User: The target is a phage tail terminator protein from Alteromonadales: MNYLALGELLISRLTDITEFIDVLSGEQLSKVTEENLSTPAAHVVYLGDAIDKTAQGGVISKIKQRWMVVIAVQTFDSRDAQQEAGELMGKVFEQLQGWKPAPEFTNLHRESAGTPPLYKNGYGYFPLLFTTHMTIKGKRT

The starting binder is a nanobody: QVQLVETGGGLVQPGGSLRLSCTASGFTFSRRVMTWYRQAPGKQRELVAVIYYSGRYTNYTDSVRGRFTISRDNTKNMVYLQMNSLKPEDTAVYYCNVYQSSSWGQGTQVTVSS

Computed backbone of the complex, before any changes:
């Protein structure tokens, strides 16, 4: 089982939004500089998990995973950057809210991102938080 | 426009092998999770195999696990399904697609004689 398989599923799903020039992983986001960022873009970032419940002496865990989609747009060439970001956010919500990625995951739920948009060096970054649950079963032996 | 062309189907005896190919165009293939589905007469289309865009992770429906192998070539925009130890119940039209997409090609017929 690939515990982070949702990352590739998210990138594949968001590629349906043709307005994005690129859809990138979180590792790629950490390597991006303003000189090599093509926009509009979406970045898929794993933010960690939380343990909701355990059962059977800890053999079974119900896990909540947190995934962020960061929408990046240029701000220096258009007075419509906020409108562009808003339209892209709507398309992302349509694709992901309530989406069942694969049998091992529950439907995605949108949650408040907990961070505001970031504006830096002619770019705007708009974070969107999604969560899903899965059940992990350990081996005693 | 999305286009998916499946080839390699045919008539084969039980225990035989076939290799299906899928040529994809009109989308960013190298970033898509790709699948093979099949549809037997009078039945709903069912997922057979999935391959993630890195090519390192695959999954299969239970009835084909160990007999079928999905693979891809991102430089050629192609997906493959190697089908070994074929059984009459594998008779179906086989389709490739982007995972959970509603855009379908014509498929390729696989018939396993009983």
């Amino acid at each position: 089982m690939n515990y982070l398989a949702l990352g590739e599923l998210l990138i594949s799903r968001l590629t349906d939004i043709t307005e994005f020039i690129d859809v990138l992983s979180g590792e790629q986001l950490s390597k991006v500089t303003e000189e090599n960022l093509s926009t509009p873009a979406a970045h898929v970032v794993y933010l960690g998990d939380a343990i909701d419940k355990t059962a059977q002496g800890g053999v079974i865990s119900k896990i909540k995973q947190r995934w962020m989609v960061v929408i990046a747009v240029q701000t220096f060439d258009s007075r419509d950057a906020q409108q562009e970001a808003g339209e892209l956010m709507g398309k992302v919500f349509e694709q992901l809210q309530g989406w069942k990625p694969a049998p091992e995951f529950t439907n995605l739920h949108r949650e408040s991102a907990g961070t505001p948009p970031l504006y830096k060096n002619g770019y705007g970054y708009f974070p969107l938080l999604f969560t899903t649950h899965m059940t992990i079963k350990g081996k005693r032996t | 426009q999305v286009q998916l062309v499946e080839t390699g189907g045919g008539l084969v005896q039980p225990g035989g092998s076939l290799r299906l190919s899928c040529t994809a165009s009109g989308f960013t293939f190298s970033r898509r999770v790709m699948t093979w589905y099949r549809q037997a007469p009078g039945k709903q289309r069912e997922l057979v195999a999935v391959i993630y865009y890195s090519g390192r992770y695959t999954n299969y429906t239970d009835s084909v696990r160990g007999r079928f192998t999905i693979s891809r070539d991102n430089t050629k925009n192609m997906v493959y399904l190697q089908m070994n130890s074929l059984k009459p119940e594998d008779t179906a039209v086989y389709y490739c697609n982007v995972y959970q997409s509603s855009s379908w090609g014509q498929g390729t017929q696989v018939t396993v004689s009983s």

Where do they meet?

Model: The complexes are computed models, and every binding outcome is a prediction rather than a measurement. Numbering is sequential along each chain, without an antibody scheme.

The site centres on a target helix carrying A5, E8, L9, I11, S12, T15 and D16. The nanobody's CDR1 loop lies against it and reaches target strand residues D22 and V23. CDR2 covers the helix around E8 and touches target N2, while CDR3 meets target L9 and the loop from W99 to P101.

User: What does the binder edit R31→K do as a first step?

Model: The modelled interface improves. In CDR1, R31 forms a salt bridge with target D22 and a hydrogen bond to the backbone of target V23. Lysine keeps both and adds packing against target I11, so its slimmer tip may fit better while supplying the same charge. K31 enters the parent sequence, the best design so far, on which the next edit is made.

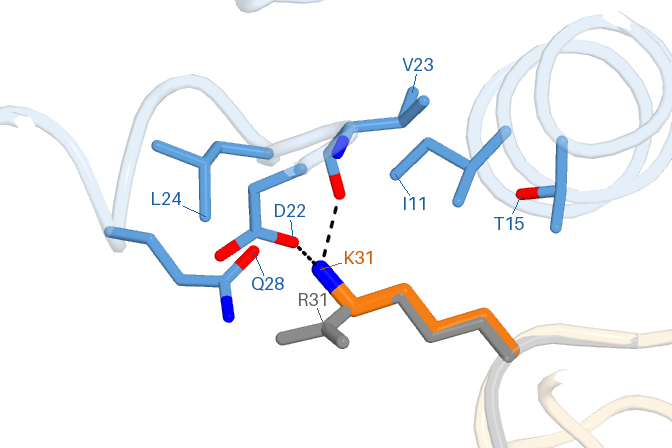
R31→K, with the old side chain gray, the new one orange, and target residues including I11, D22 and V23 blue. Only one of the repeated predictions is pictured each time, with dashes for its possible hydrogen bonds; the discussion ignores those that don't recur across predictions.

User: What about R56→S in CDR2?

Model: This edit is predicted to be neutral. R56 has no consistent contact with the target, and serine only grazes target E8, so neither seems to contribute much. The parent sequence keeps R56.

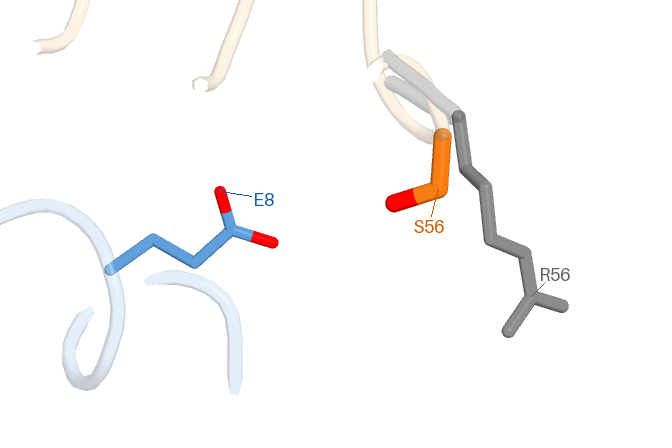
R56→S beside target E8.

User: And Y99→W in the binder's CDR3?

Model: The modelled interface deteriorates sharply. Y99 rests against target L9 and hydrogen-bonds to the backbone of target P101. With tryptophan, the nanobody cannot be placed reliably, so its new contacts are unknown. The missing hydroxyl or the bulkier ring could be responsible. Y99 stays.

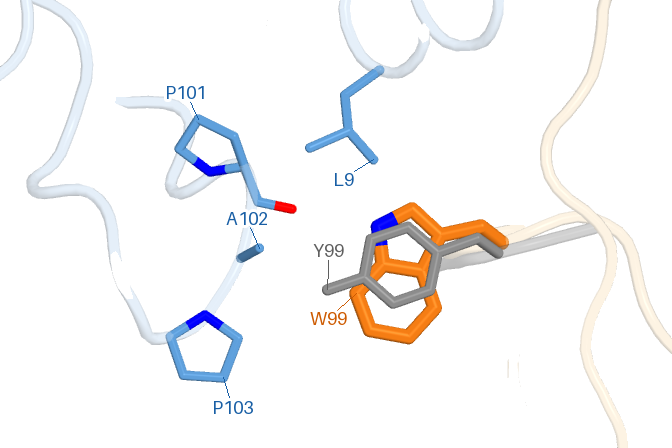
Y99→W laid onto the parent sequence's pose, with target L9 and P101.

User: How does K31→F fare?

Model: It is a far poorer predicted binder, and its position on the target is uncertain. Phenylalanine is hydrophobic enough for target I11, but its side chain can neither pair with target D22 nor donate a hydrogen bond to V23. Since arginine and lysine both do so, these polar contacts probably matter. K31 is retained.

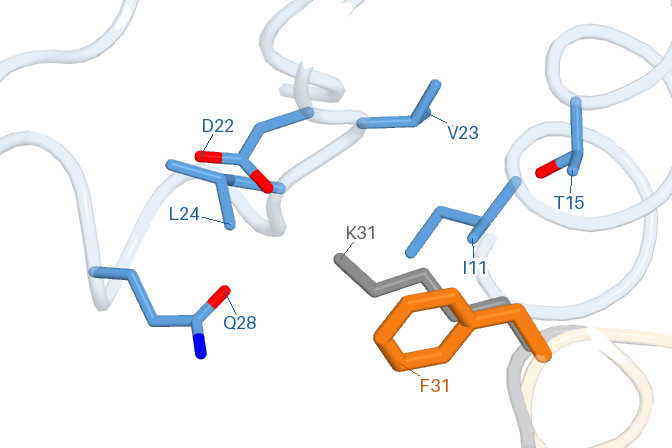
K31→F near target I11, D22 and V23.

User: What happens with Y52→H?

Model: It underperforms badly in silico. Y52 in CDR2 lies across target A5, E8 and L9, whereas the histidine variant has no dependable binding geometry. A smaller, more polar ring may be a poor cover for this largely nonpolar patch. The edit is dropped.

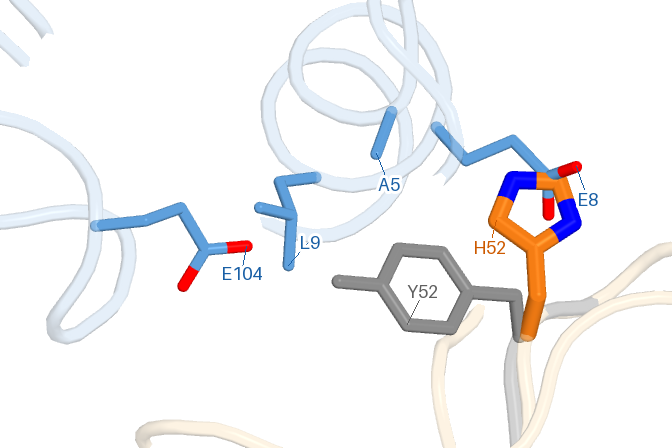
Y52→H superimposed on the parent sequence's pose, with target A5, E8 and L9.

User: And the step R32→K?

Model: That is predicted to be deleterious. R32 in CDR1 hydrogen-bonds to both the backbone and side chain of target S12, packs against S12 and T15, and forms a salt bridge with D16. The lysine variant's placement is unclear. It keeps the charge, but probably cannot reproduce the hydrogen bonds of arginine's broad guanidinium group. R32 remains.

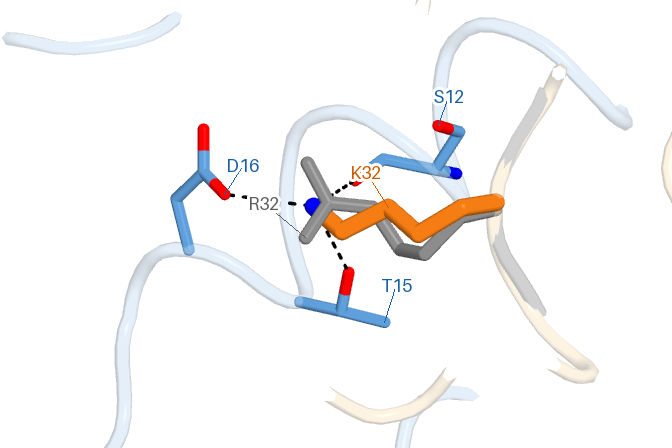
R32→K with target S12, T15 and D16.

User: Next door in CDR1, what does V33→P do?

Model: The modelled interface deteriorates greatly. V33 sits against target L9 and S12, and its backbone hydrogen-bonds to S12. No trustworthy arrangement emerges for proline, which lacks a backbone amide hydrogen and restricts the chain's shape, so it may disrupt that bond or distort the loop. The parent sequence keeps valine.

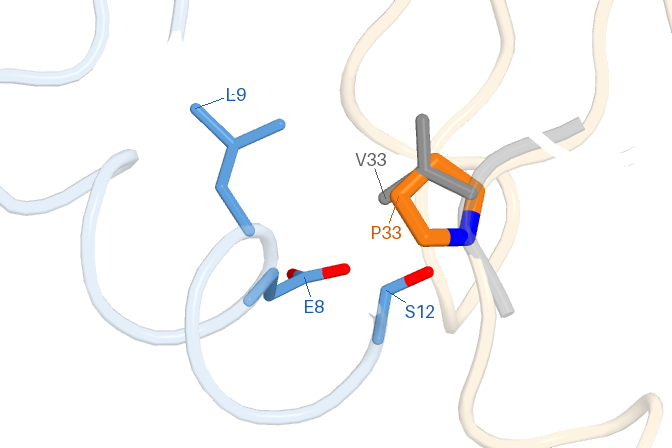
V33→P laid onto the parent sequence's pose, with target E8, L9 and S12.

User: And V33→D at the same position?

Model: It is predicted to be strongly deleterious, again with no reliable placement. Aspartate would put a negative charge against target L9 and near E8. Taken together, the two edits suggest a need for both a nonpolar side chain and an ordinary backbone. V33 stays.

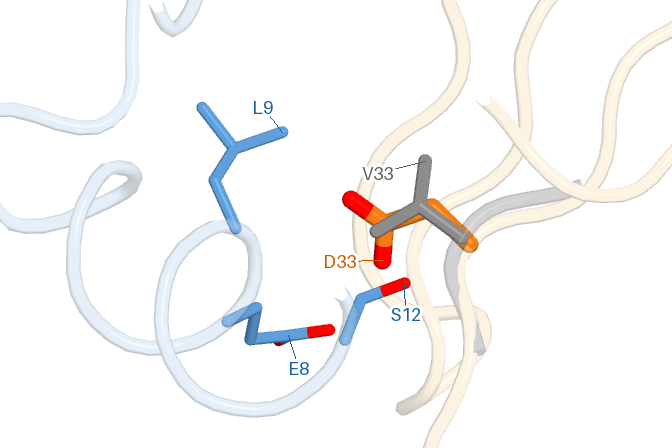
V33→D overlaid on the parent sequence's pose, with target E8, L9 and S12.

User: What comes of Y57→F?

Model: It performs about equally in silico. Either ring at this CDR2 position leans on target N2, which suggests that the tyrosine hydroxyl adds little. The parent sequence is unchanged.

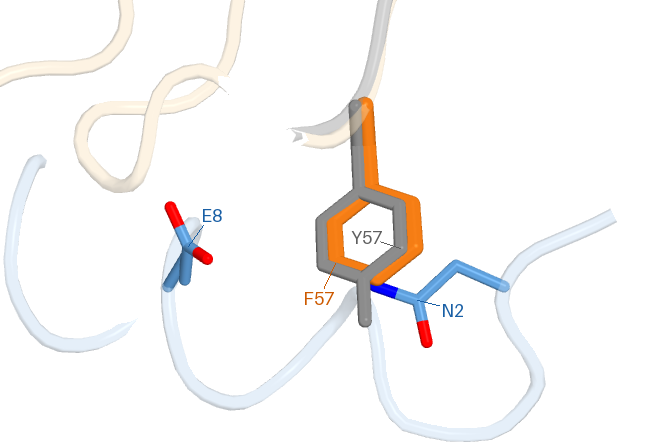
Y57→F near target N2 and E8.

User: How about T28→K in CDR1?

Model: This variant is a better predicted binder. T28 only brushes target T15, while lysine packs against it and hydrogen-bonds to the backbone of target I21. The longer side chain apparently brings a donor within reach of a loop that threonine misses. K28 joins K31 in the parent sequence.

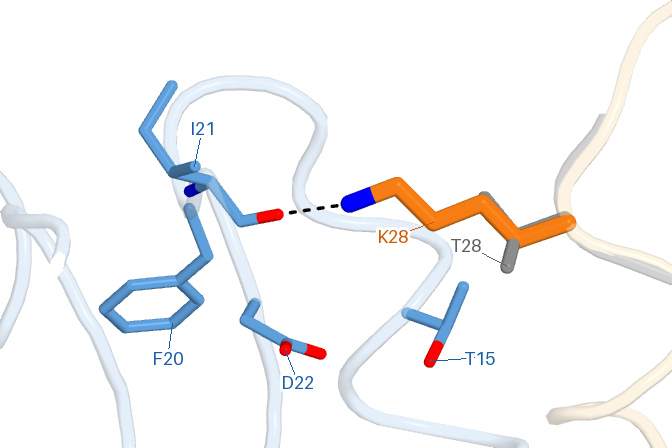
T28→K with target T15, F20, I21 and D22.

User: What does Y52→F do?

Model: The modelled interface holds steady. Phenylalanine covers target A5, E8 and L9 as tyrosine does. The hydroxyl therefore looks dispensable, and its absence is unlikely to explain the histidine result. Y52 is kept.

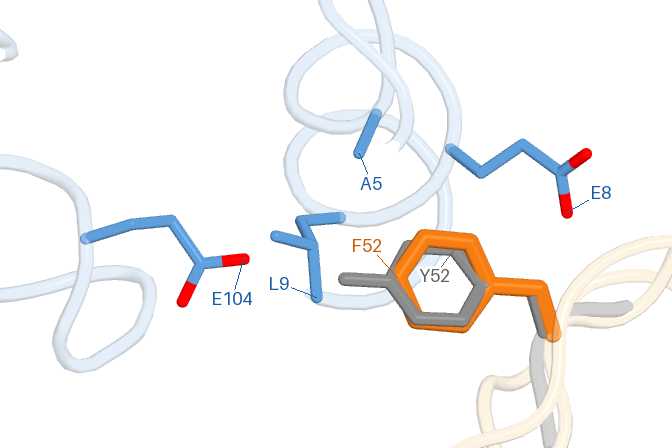
Y52→F beside target A5, E8 and L9.

User: And Y57→Q?

Model: It outperforms the parent sequence in silico. Tyrosine packs against target N2, whereas glutamine makes a hydrogen bond to it. Side-chain amides can both donate and accept hydrogen bonds, which may make glutamine a better partner for this asparagine than either aromatic ring. Q57 is carried forward.

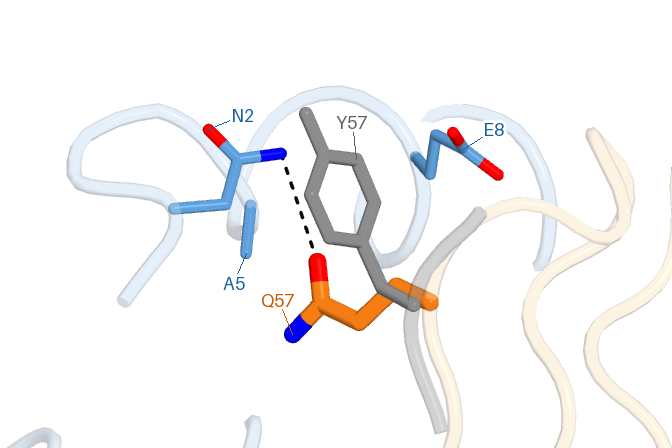
Y57→Q with target N2, A5 and E8.

User: What is the result of the step Y53→L?

Model: The modelled interface improves greatly. Like tyrosine, leucine at this CDR2 position packs against target E8 and I11 and hydrogen-bonds to E8 through its backbone. Meanwhile, binder S54 loses both its backbone and side-chain hydrogen bonds to E8. The contacts do not explain the gain, though a smaller aliphatic group might sit more easily on the helix. L53 enters the parent sequence.

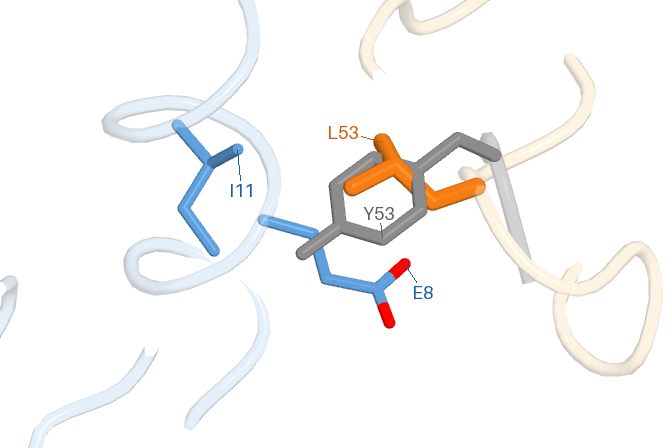
Y53→L beside target E8 and I11.

User: How does R32→T compare?

Model: It is a poorer predicted binder. Threonine only skims target S12 and T15, giving up arginine's hydrogen bonds to S12 and its salt bridge with target D16. Alongside the lysine result, this suggests that reach, charge and hydrogen-bond geometry work together here. R32 is retained.

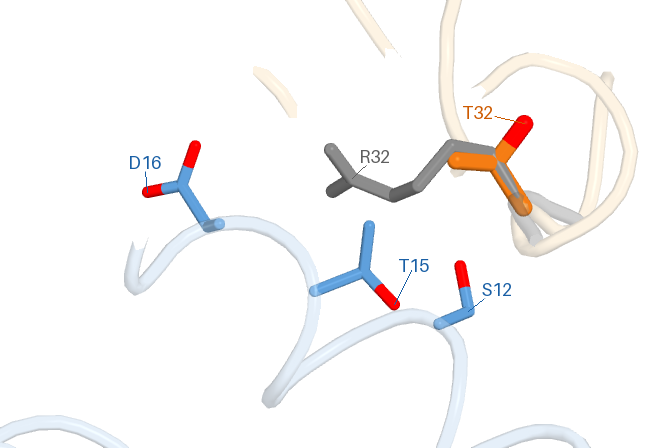
R32→T near target S12, T15 and D16.

User: And Y52→L?

Model: The edit is predicted to be neutral. Leucine keeps the packing against target A5 and E8 but loses L9, and binder Q57 loses its hydrogen bond to target N2. The contacts leave it unclear why these losses cost so little. An aromatic ring seems optional, which points to polarity as histidine's likelier problem. Y52 stays.

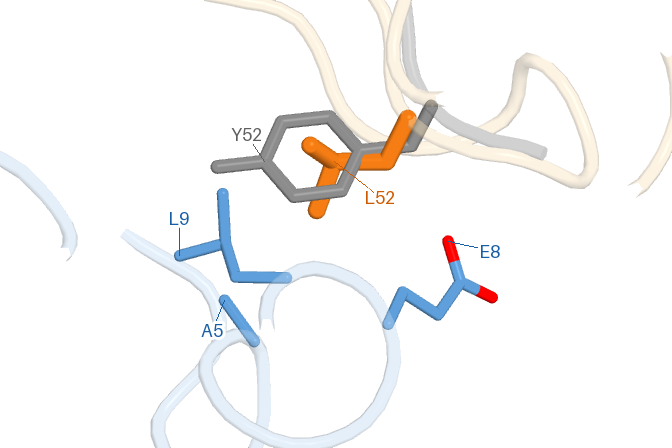
Y52→L with target A5, E8 and L9.

User: Which design comes out best overall?

Model: The one carrying T28→K, R31→K, Y53→L and Y57→Q: QVQLVETGGGLVQPGGSLRLSCTASGFKFSKRVMTWYRQAPGKQRELVAVIYLSGRQTNYTDSVRGRFTISRDNTKNMVYLQMNSLKPEDTAVYYCNVYQSSSWGQGTQVTVSS

It is a far better predicted binder than the starting nanobody, and its interface is modelled with confidence. In this complex, binder K28 hydrogen-bonds to the backbones of both target F20 and I21.

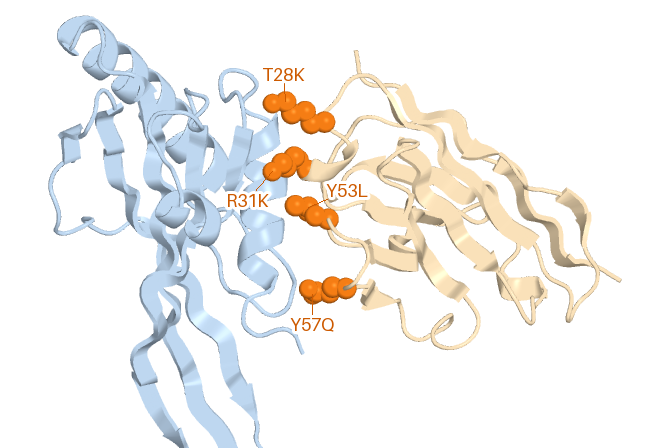
The whole final complex, with the target pale blue, the binder pale orange, and side chains that differ from the start as orange spheres.

User: So what does this target want from a binder?

Model: In CDR1, the predictions favor long, positively charged hydrogen-bond donors: K28 reaching the target backbone at F20 and I21, K31 pairing with target D22, and R32 engaging target S12 and D16. Charge alone does not settle the choice, since lysine is preferred at 31 and arginine at 32.

Along the helix they favor hydrophobic cover: binder V33 against target L9 and S12, tyrosine, phenylalanine or leucine at 52, and especially leucine over tyrosine at 53, against target E8 and I11. At the edges they favor binder Q57 for target N2, and binder Y99 for target L9 and the P101 backbone. Binder Q100 also hydrogen-bonds to target W99 and K100, but no edit tests its importance.

The predictions argue against phenylalanine at binder position 31, lysine or threonine at 32, proline or aspartate at 33, histidine at 52 and tryptophan at 99.